Designing a minibinder against a VapC45 PIN-like domain

The target was a bacterial VapC45 PIN-like domain-containing protein: MKPPEPFTWFVDRSLGRKIVLDLRAAGFHVEEHADHFAHNALDAEWLGEAGRRGWVVLTKDKAVRRNALELAAILTAEVACFSLGAGNLKSEQMAQAFITARRRMEKALRRFDPAMTASVTVTGHVRVLMAASQLLAQPRDIK

The starting design was a 77-residue helical minibinder: MEEMSSEEREREREEHIRMLEEMIERLAKKADAAKNDEEREYYLALLVLAVKILRAARRGGDYRDLFDFFMELYRNQ

Structure prediction before any mutation:
């Protein structure tokens, strides 16, 4: 089931909390992990709830792209998840990457049903890595 | 070859959901342990198929033919 529009963007703990203000200022409707879950909540717990609420997950956790077990948790929770592929960026730079990518992320969300994972570059490019509803397991760039 | 009752079909659906969740985890572990990119891609493709079937089963959709096909692939991995 596609996330409802207008999209609700869920910022996970890996991105920190400073990014939330920048994203909201740019017009994102943002929920953040600390407002809904204990800091030690299991991934399956908060991912499952995010999936049930139709939230779109934003993260910088690279394991999503390299670790199939963590990928399986996202897919099983039926979540749409965008992972920023950058290390050691300041909060403002991470926010800008997602702001620049917003249109492409929304295009991916309209094209592919959850479960879906995608990467976001520092320059705002989006690549869908996996989309279960389309049996996509090979990367697809969103132009 | 007797047809299953409505109650038996519901219990079977719940069992298939549990099986799919377990098989998805096993496929993910196999993908992480794969010898090369081709093997990893194969396990990921099976994993994605299993997730699609799981989604249909959870929603009460028509999943059983695809589940049987998946099980043949899964047994032959």
């Amino acid at each position: 089931m596609k996330p409802p529009e207008p999209f609700t963007w869920f910022v996970d703990r890996s991105l920190g909390r400073k990014i939330v203000l920048d994203l909201r200022a740019a017009g994102f409707h943002v929920e953040e992990h600390a407002d809904h879950f204990a800091h030690n909540a299991l991934d399956a717990e908060w991912l499952g709830e995010a999936g049930r609420r139709g939230w779109v997950v934003l993260t910088k956790d690279k394991a999503v792209r390299r670790n199939a077990l963590e990928l399986a948790a996202i897919l099983t929770a039926e979540v749409a998840c965008f992972s920023l592929g950058a290390g050691n960026l300041k909060s403002e730079q991470m926010a800008q990457a997602f702001i620049t990518a917003r249109r492409r992320m929304e295009k991916a969300l309209r094209r592919f049903d959850p479960a879906m994972t995608a990467s976001v570059t520092v320059t705002g490019h989006v690549r869908v890595l996996m989309a279960a509803s389309q049996l996509l397991a090979q990367p697809r760039d969103i132009k | 070859m007797e047809e299953m009752s409505s109650e038996e079909r519901e219990r079977e659906r719940e069992e298939h959901i549990r099986m799919l969740e377990e098989m998805i985890e096993r496929l993910a572990k196999k993908a992480d342990a794969a010898k090369n990119d081709e093997e990893r891609e194969y396990y990921l493709a099976l994993l994605v198929l299993a997730v699609k079937i799981l989604r249909a089963a959870r929603r009460g959709g028509d999943y059983r033919d695809l589940f049987d096909f998946f099980m043949e692939l899964y047994r032959n991995q």

The site combined a helical stretch of the target around A68, L69, A72, L75 and T76, the acidic loop residues E78 and D113, and a strand and loop running from M130 to L135. The binder faced it with its first two helices. All structures and outcomes here were computed, and none was measured. Each mutant was made from the best design so far, the baseline, and compared with it. Mutations always refer to the binder.

1. E41I was predicted to destabilize the complex severely. E41, in helix 2, had no steady target contact, yet the mutant had no reliable pose. The contacts did not explain this, although isoleucine does remove a charge and suits helices less well.

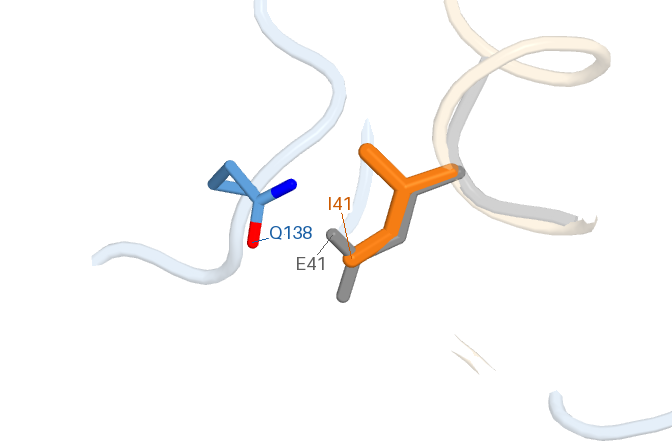
E41I overlaid on the earlier pose near target Q138, with the old side chain gray, the new one orange and target residues blue. Dashes in these pictures mark polar contacts in a single prediction; the text follows the consensus of the predictions, so the two can differ.

2. V48L was predicted to bind better and became the baseline. In helix 2, valine had rested against target M130 and L135, whereas leucine only grazed target L75. Binder K29 gained packing on target L69. The benefit may have come from this small adjustment or from leucine's greater helix preference.

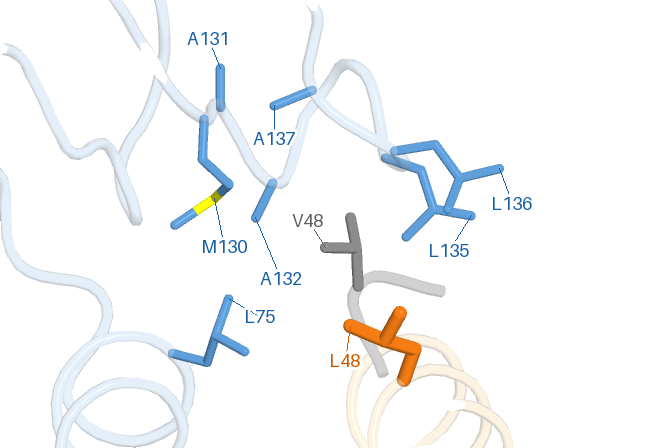
V48L with target L75, M130 and L135.

3. L47F with L48V was predicted to bind far worse. Both leucines had made light contacts, L47 with target A72 and L75 and L48 with L75, and the mutant could not be placed with confidence. Valine at 48 had allowed a pose before, casting suspicion on the bulky phenylalanine, which was not tested alone.

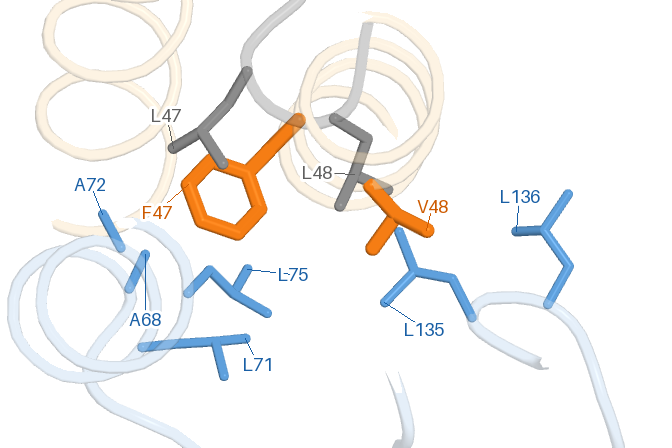
L47F and L48V with target A72, L75 and L135.

4. R58Y greatly destabilized the predicted complex. R58, in helix 2, had hydrogen-bonded to the backbone of target T76 and formed a salt bridge with target E78. Tyrosine cannot supply that positive charge, a likely reason why no dependable pose remained.

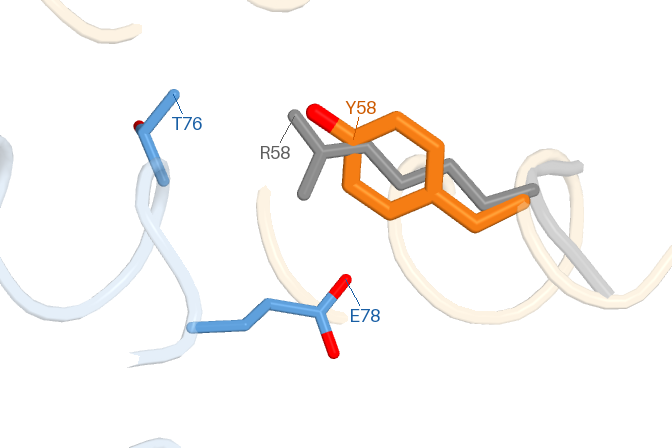
R58Y overlaid on the earlier pose, with target T76 and E78.

5. For D32Y, the prediction was much worse binding. D32, in helix 1, had packed against target N67 and A68 and hydrogen-bonded to the backbone of A68 and L69. A small carboxylate suits the exposed amides at a helix's start, and a large ring probably could not replace it. The pose became uncertain.

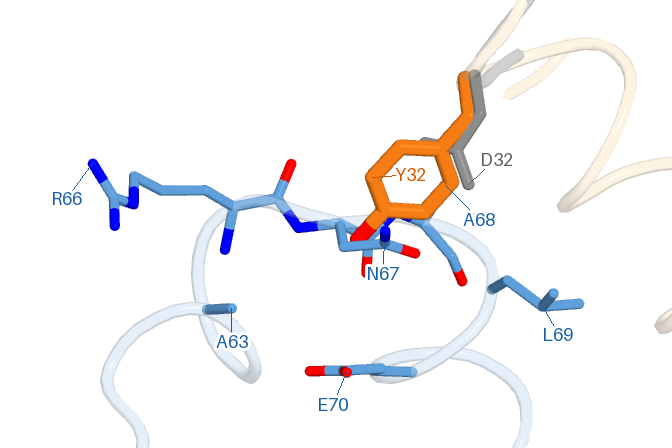
D32Y overlaid on the earlier pose, with target N67, A68 and L69.

6. E21L together with A28M was predicted to destabilize the complex heavily, leaving no clear pose. In helix 1, E21 had touched target T76, and A28 had sat against target A68 and L69. Methionine may have crowded a space suited to alanine, but the two effects were not separated.

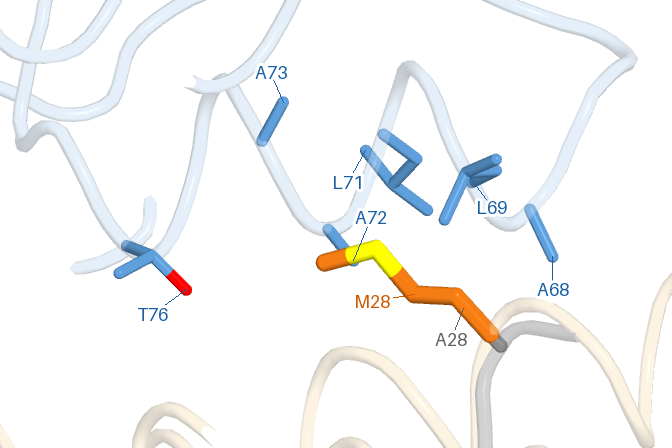
A28M overlaid on the earlier pose, with target A68, L69 and A72.

7. I24F with L47D was predicted to bind far worse. I24, in helix 1, had packed on target A72, while L47 brushed target A72 and L75. Either a larger ring or a charge beside this nonpolar patch could explain why no convincing pose emerged.

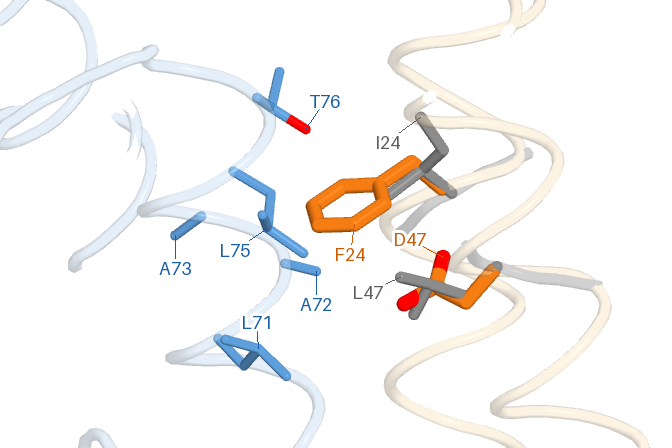
I24F and L47D overlaid on the earlier pose, with target A72 and L75.

8. Y42R with R55Y was predicted to stabilize the complex, and both were carried forward. Position 42, in helix 2, made no steady target contact before or after. R55 had paired with target E78, hydrogen-bonded to the P114 backbone and touched A132. Y55 instead bonded to the backbone of target L75 and packed against L75, E78, A132 and L136.

Binder L48 gained contact with target M130, while binder R40 and L54 lost theirs with target R66 and T76, respectively. The ring's broad packing plausibly helped, but a contribution from R42 could not be excluded.

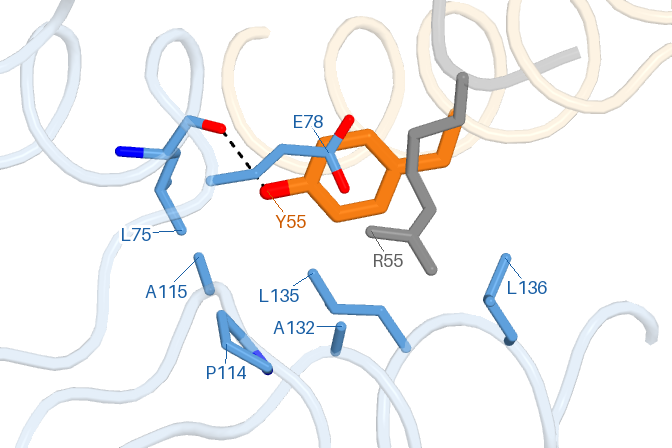
R55Y with target L75, E78, A132 and L136.

9. K52R left predicted binding about the same and was not kept. In helix 2, lysine had packed on target L135 and hydrogen-bonded to the backbone of L135 and Q138. Arginine lay against target Q138 and P139 instead, apparently an even trade between long, basic side chains.

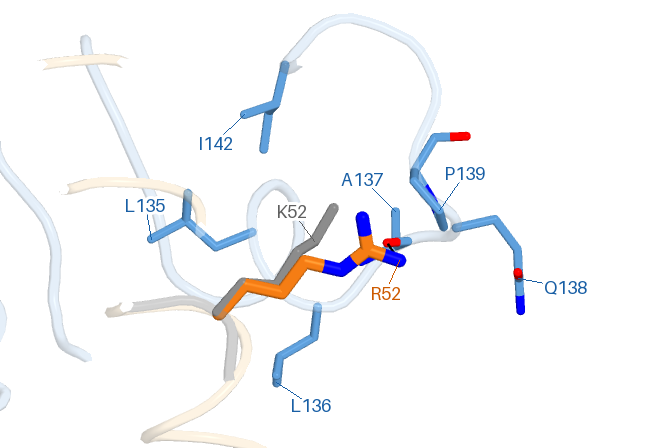
K52R with target L135, Q138 and P139.

10. K52L combined with R58D was predicted to destabilize the complex drastically, with no trustworthy pose. Leucine could not make K52's bonds to the backbone of target L135 and Q138. Aspartate replaced R58's attraction to target E78 with a likely repulsion. Either could have contributed.

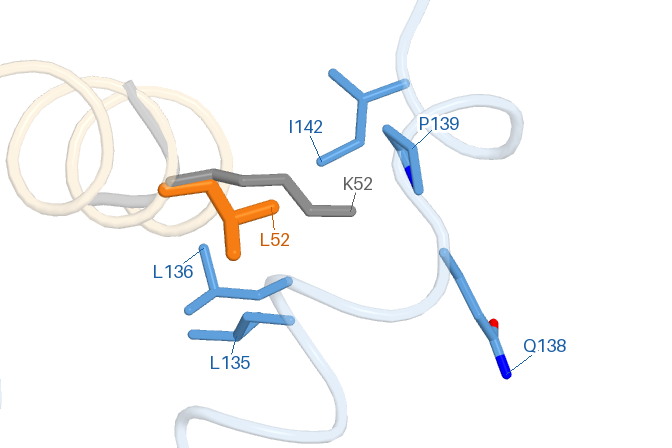
K52L overlaid on the earlier pose, with target L135 and Q138.

11. Y55H was predicted to bind worse. Histidine kept the hydrogen bond to the target L75 backbone and the contact with E78, but lost tyrosine's packing on L75, A132 and L136. Binder E21 also left target T76. The smaller ring seemed to cover too little surface.

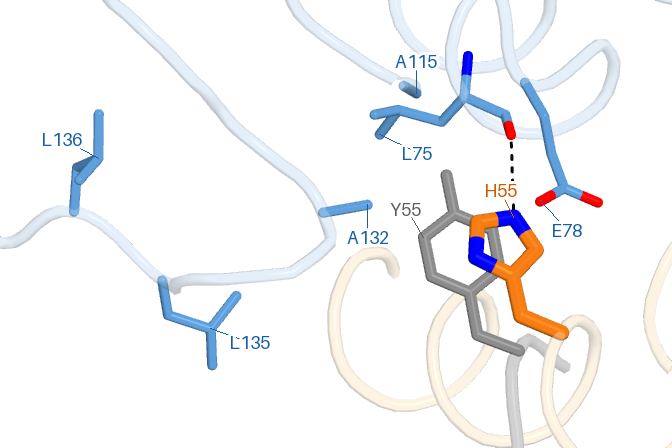
Y55H with target L75, E78, A132 and L136.

12. L66R made little difference to predicted stability and was set aside. Neither side chain at this helix 3 position touched the target steadily. Elsewhere, binder R40 came near the like-charged target R65, and binder L48 lost contact with target M130, at no evident net cost.

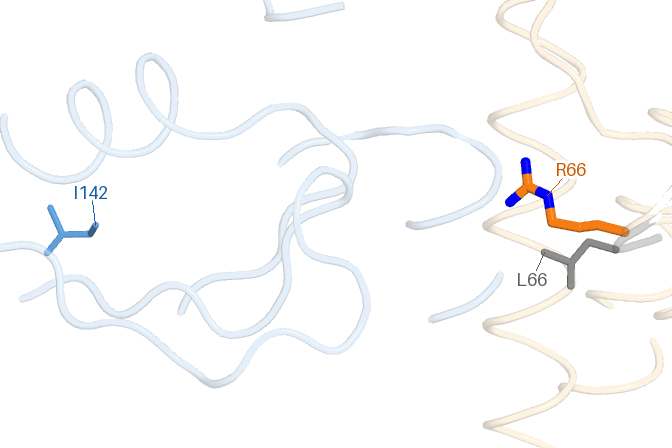
L66R with target I142.

13. With F69L, predicted binding was essentially unchanged, and the baseline stood. F69, in helix 3, had packed on K143 at the target's C terminus, while leucine found no steady partner. That peripheral contact appeared dispensable.

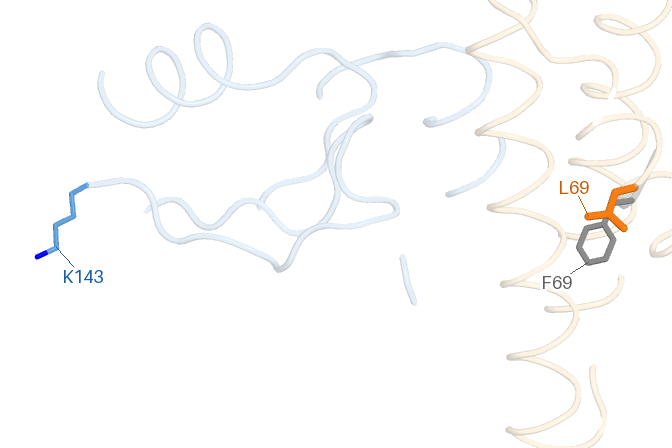
F69L with target K143.

14. L48E was predicted to stabilize the complex and became the new baseline. Like leucine, glutamate packed on target M130, presumably through its methylene groups, but the pose shifted. Binder V51 and K52 gained contact with M130, and binder I24 replaced E21 against target T76. Binder Y55 lost its packing and hydrogen bond with target L75. The gain probably reflected this reseating, since the local contact alone did not explain it.

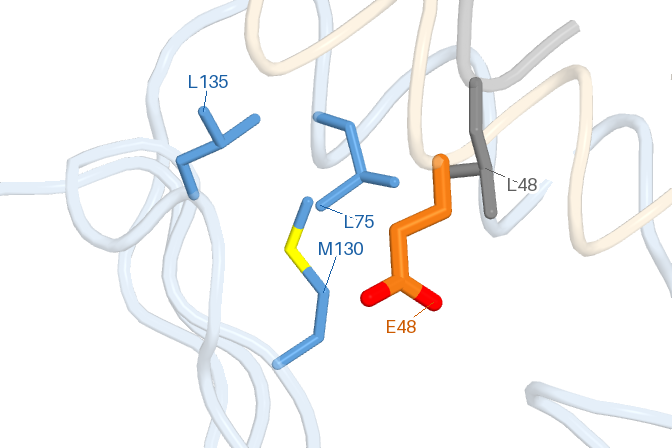
L48E with target L75, M130 and L135.

15. R59N worsened predicted binding. R59, in helix 2, had formed a salt bridge with target E78, which asparagine scarcely reached. The shorter, neutral side chain apparently lacked the length and charge this position needed.

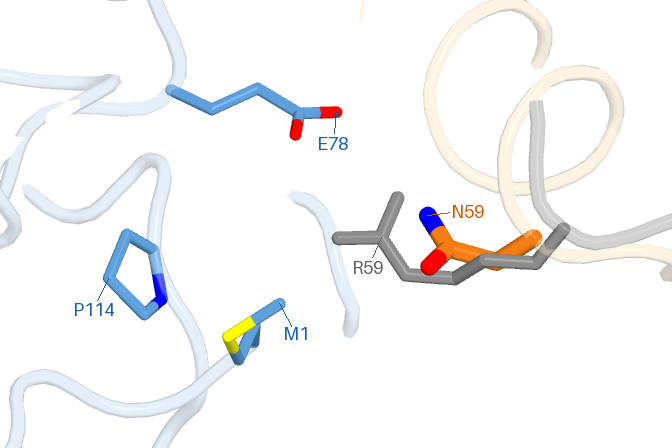
R59N with target M1, E78 and P114.

16. K52L with L54S was predicted to destabilize the complex sharply. In the shifted baseline, K52 had packed on target M130, A132, Q134 and L135 and bonded to the backbone of the last two. L54, in helix 2, had rested on target T76. The pair removed both a hydrogen-bond donor and a nonpolar contact, and the pose could no longer be defined.

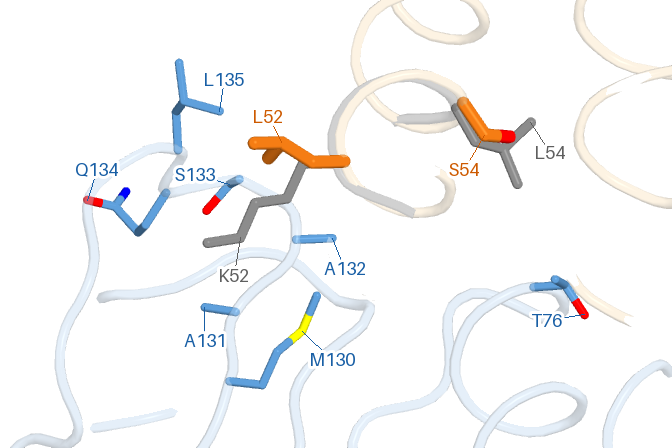
K52L and L54S overlaid on the earlier pose, with target T76, M130, Q134 and L135.

17. K52L alone was predicted to bind worse. Leucine packed only on target L136, giving up lysine's backbone bonds. Binder E48 and V51 left target M130, binder E21 replaced I24 at target T76, and binder Y55 returned to target L75. Lysine thus seemed to hold the shifted arrangement. The milder loss here suggested that L54S had added to the damage in the preceding mutant.

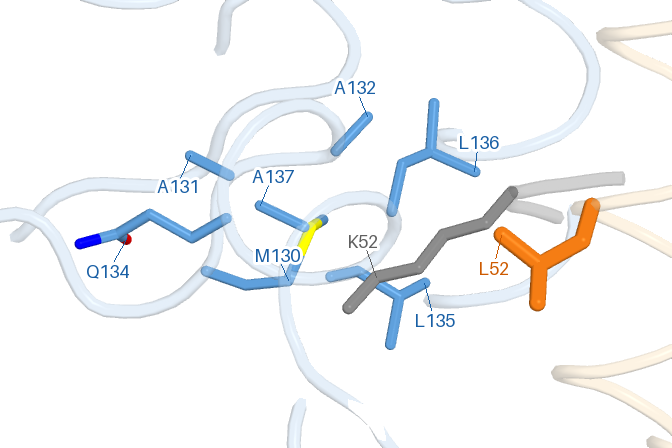
K52L with target M130, Q134, L135 and L136.

18. L54V with R59M was predicted to bind much worse, and no credible pose was found. Valine shortened the side chain that had met target T76, and methionine removed the charge paired with target E78. Their separate costs remained unknown.

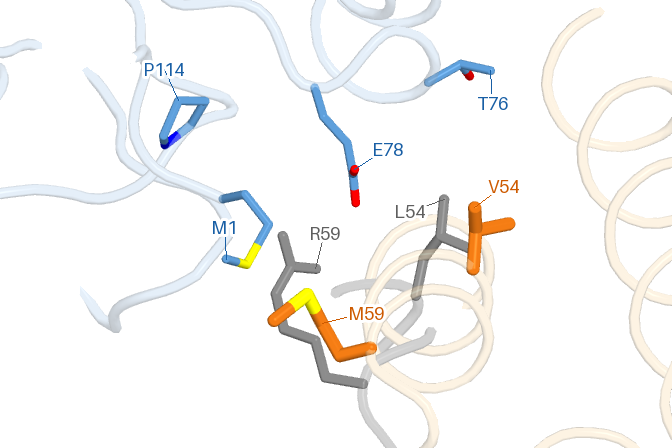
L54V and R59M overlaid on the earlier pose, with target T76 and E78.

19. Y55L was predicted to destabilize the complex greatly. In this baseline, tyrosine had hydrogen-bonded to target D113 and packed on D113, A132 and S133. Leucine touched only target E78, while binder V51 and K52 lost target M130 and K52 also lost A132. As with histidine, a smaller side chain seemed unable to span this surface.

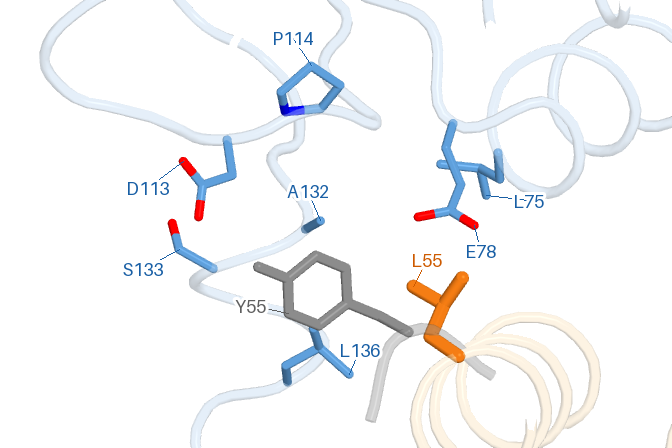
Y55L with target E78, D113, A132 and S133.

The best design was mutant 14, which carried Y42R, V48E and R55Y relative to the start and was predicted to bind far better, with a confidently modelled interface: MEEMSSEEREREREEHIRMLEEMIERLAKKADAAKNDEERERYLALLELAVKILYAARRGGDYRDLFDFFMELYRNQ

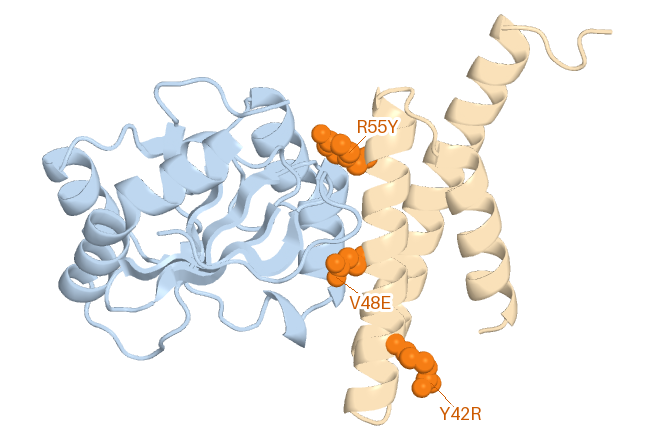
The final complex, with the target pale blue, the binder pale orange and side chains that differ from the start as orange spheres.

Against the target's helical stretch, the predictions favored a small carboxylate at binder position 32 for the A68 and L69 backbone. Nearby, they favored retaining modest nonpolar side chains at binder I24, A28, L47 and L54, although these were changed only in paired mutations. Binder E41 was also worth keeping, and in the final model it formed a salt bridge with target R65.

At target E78, the predictions favored long, positive side chains at binder positions 58 and 59. Across target D113 and M130 to L135, they favored tyrosine at 55, a long basic residue at 52 and glutamate at 48, with binder V51 packing between target L75 and M130. Binder positions 66 and 69 tolerated the changes tried. The predictions argued against adding bulk opposite target A68 to A72, removing the positive charges beside target E78, putting leucine at binder position 52, or shrinking the ring at 55.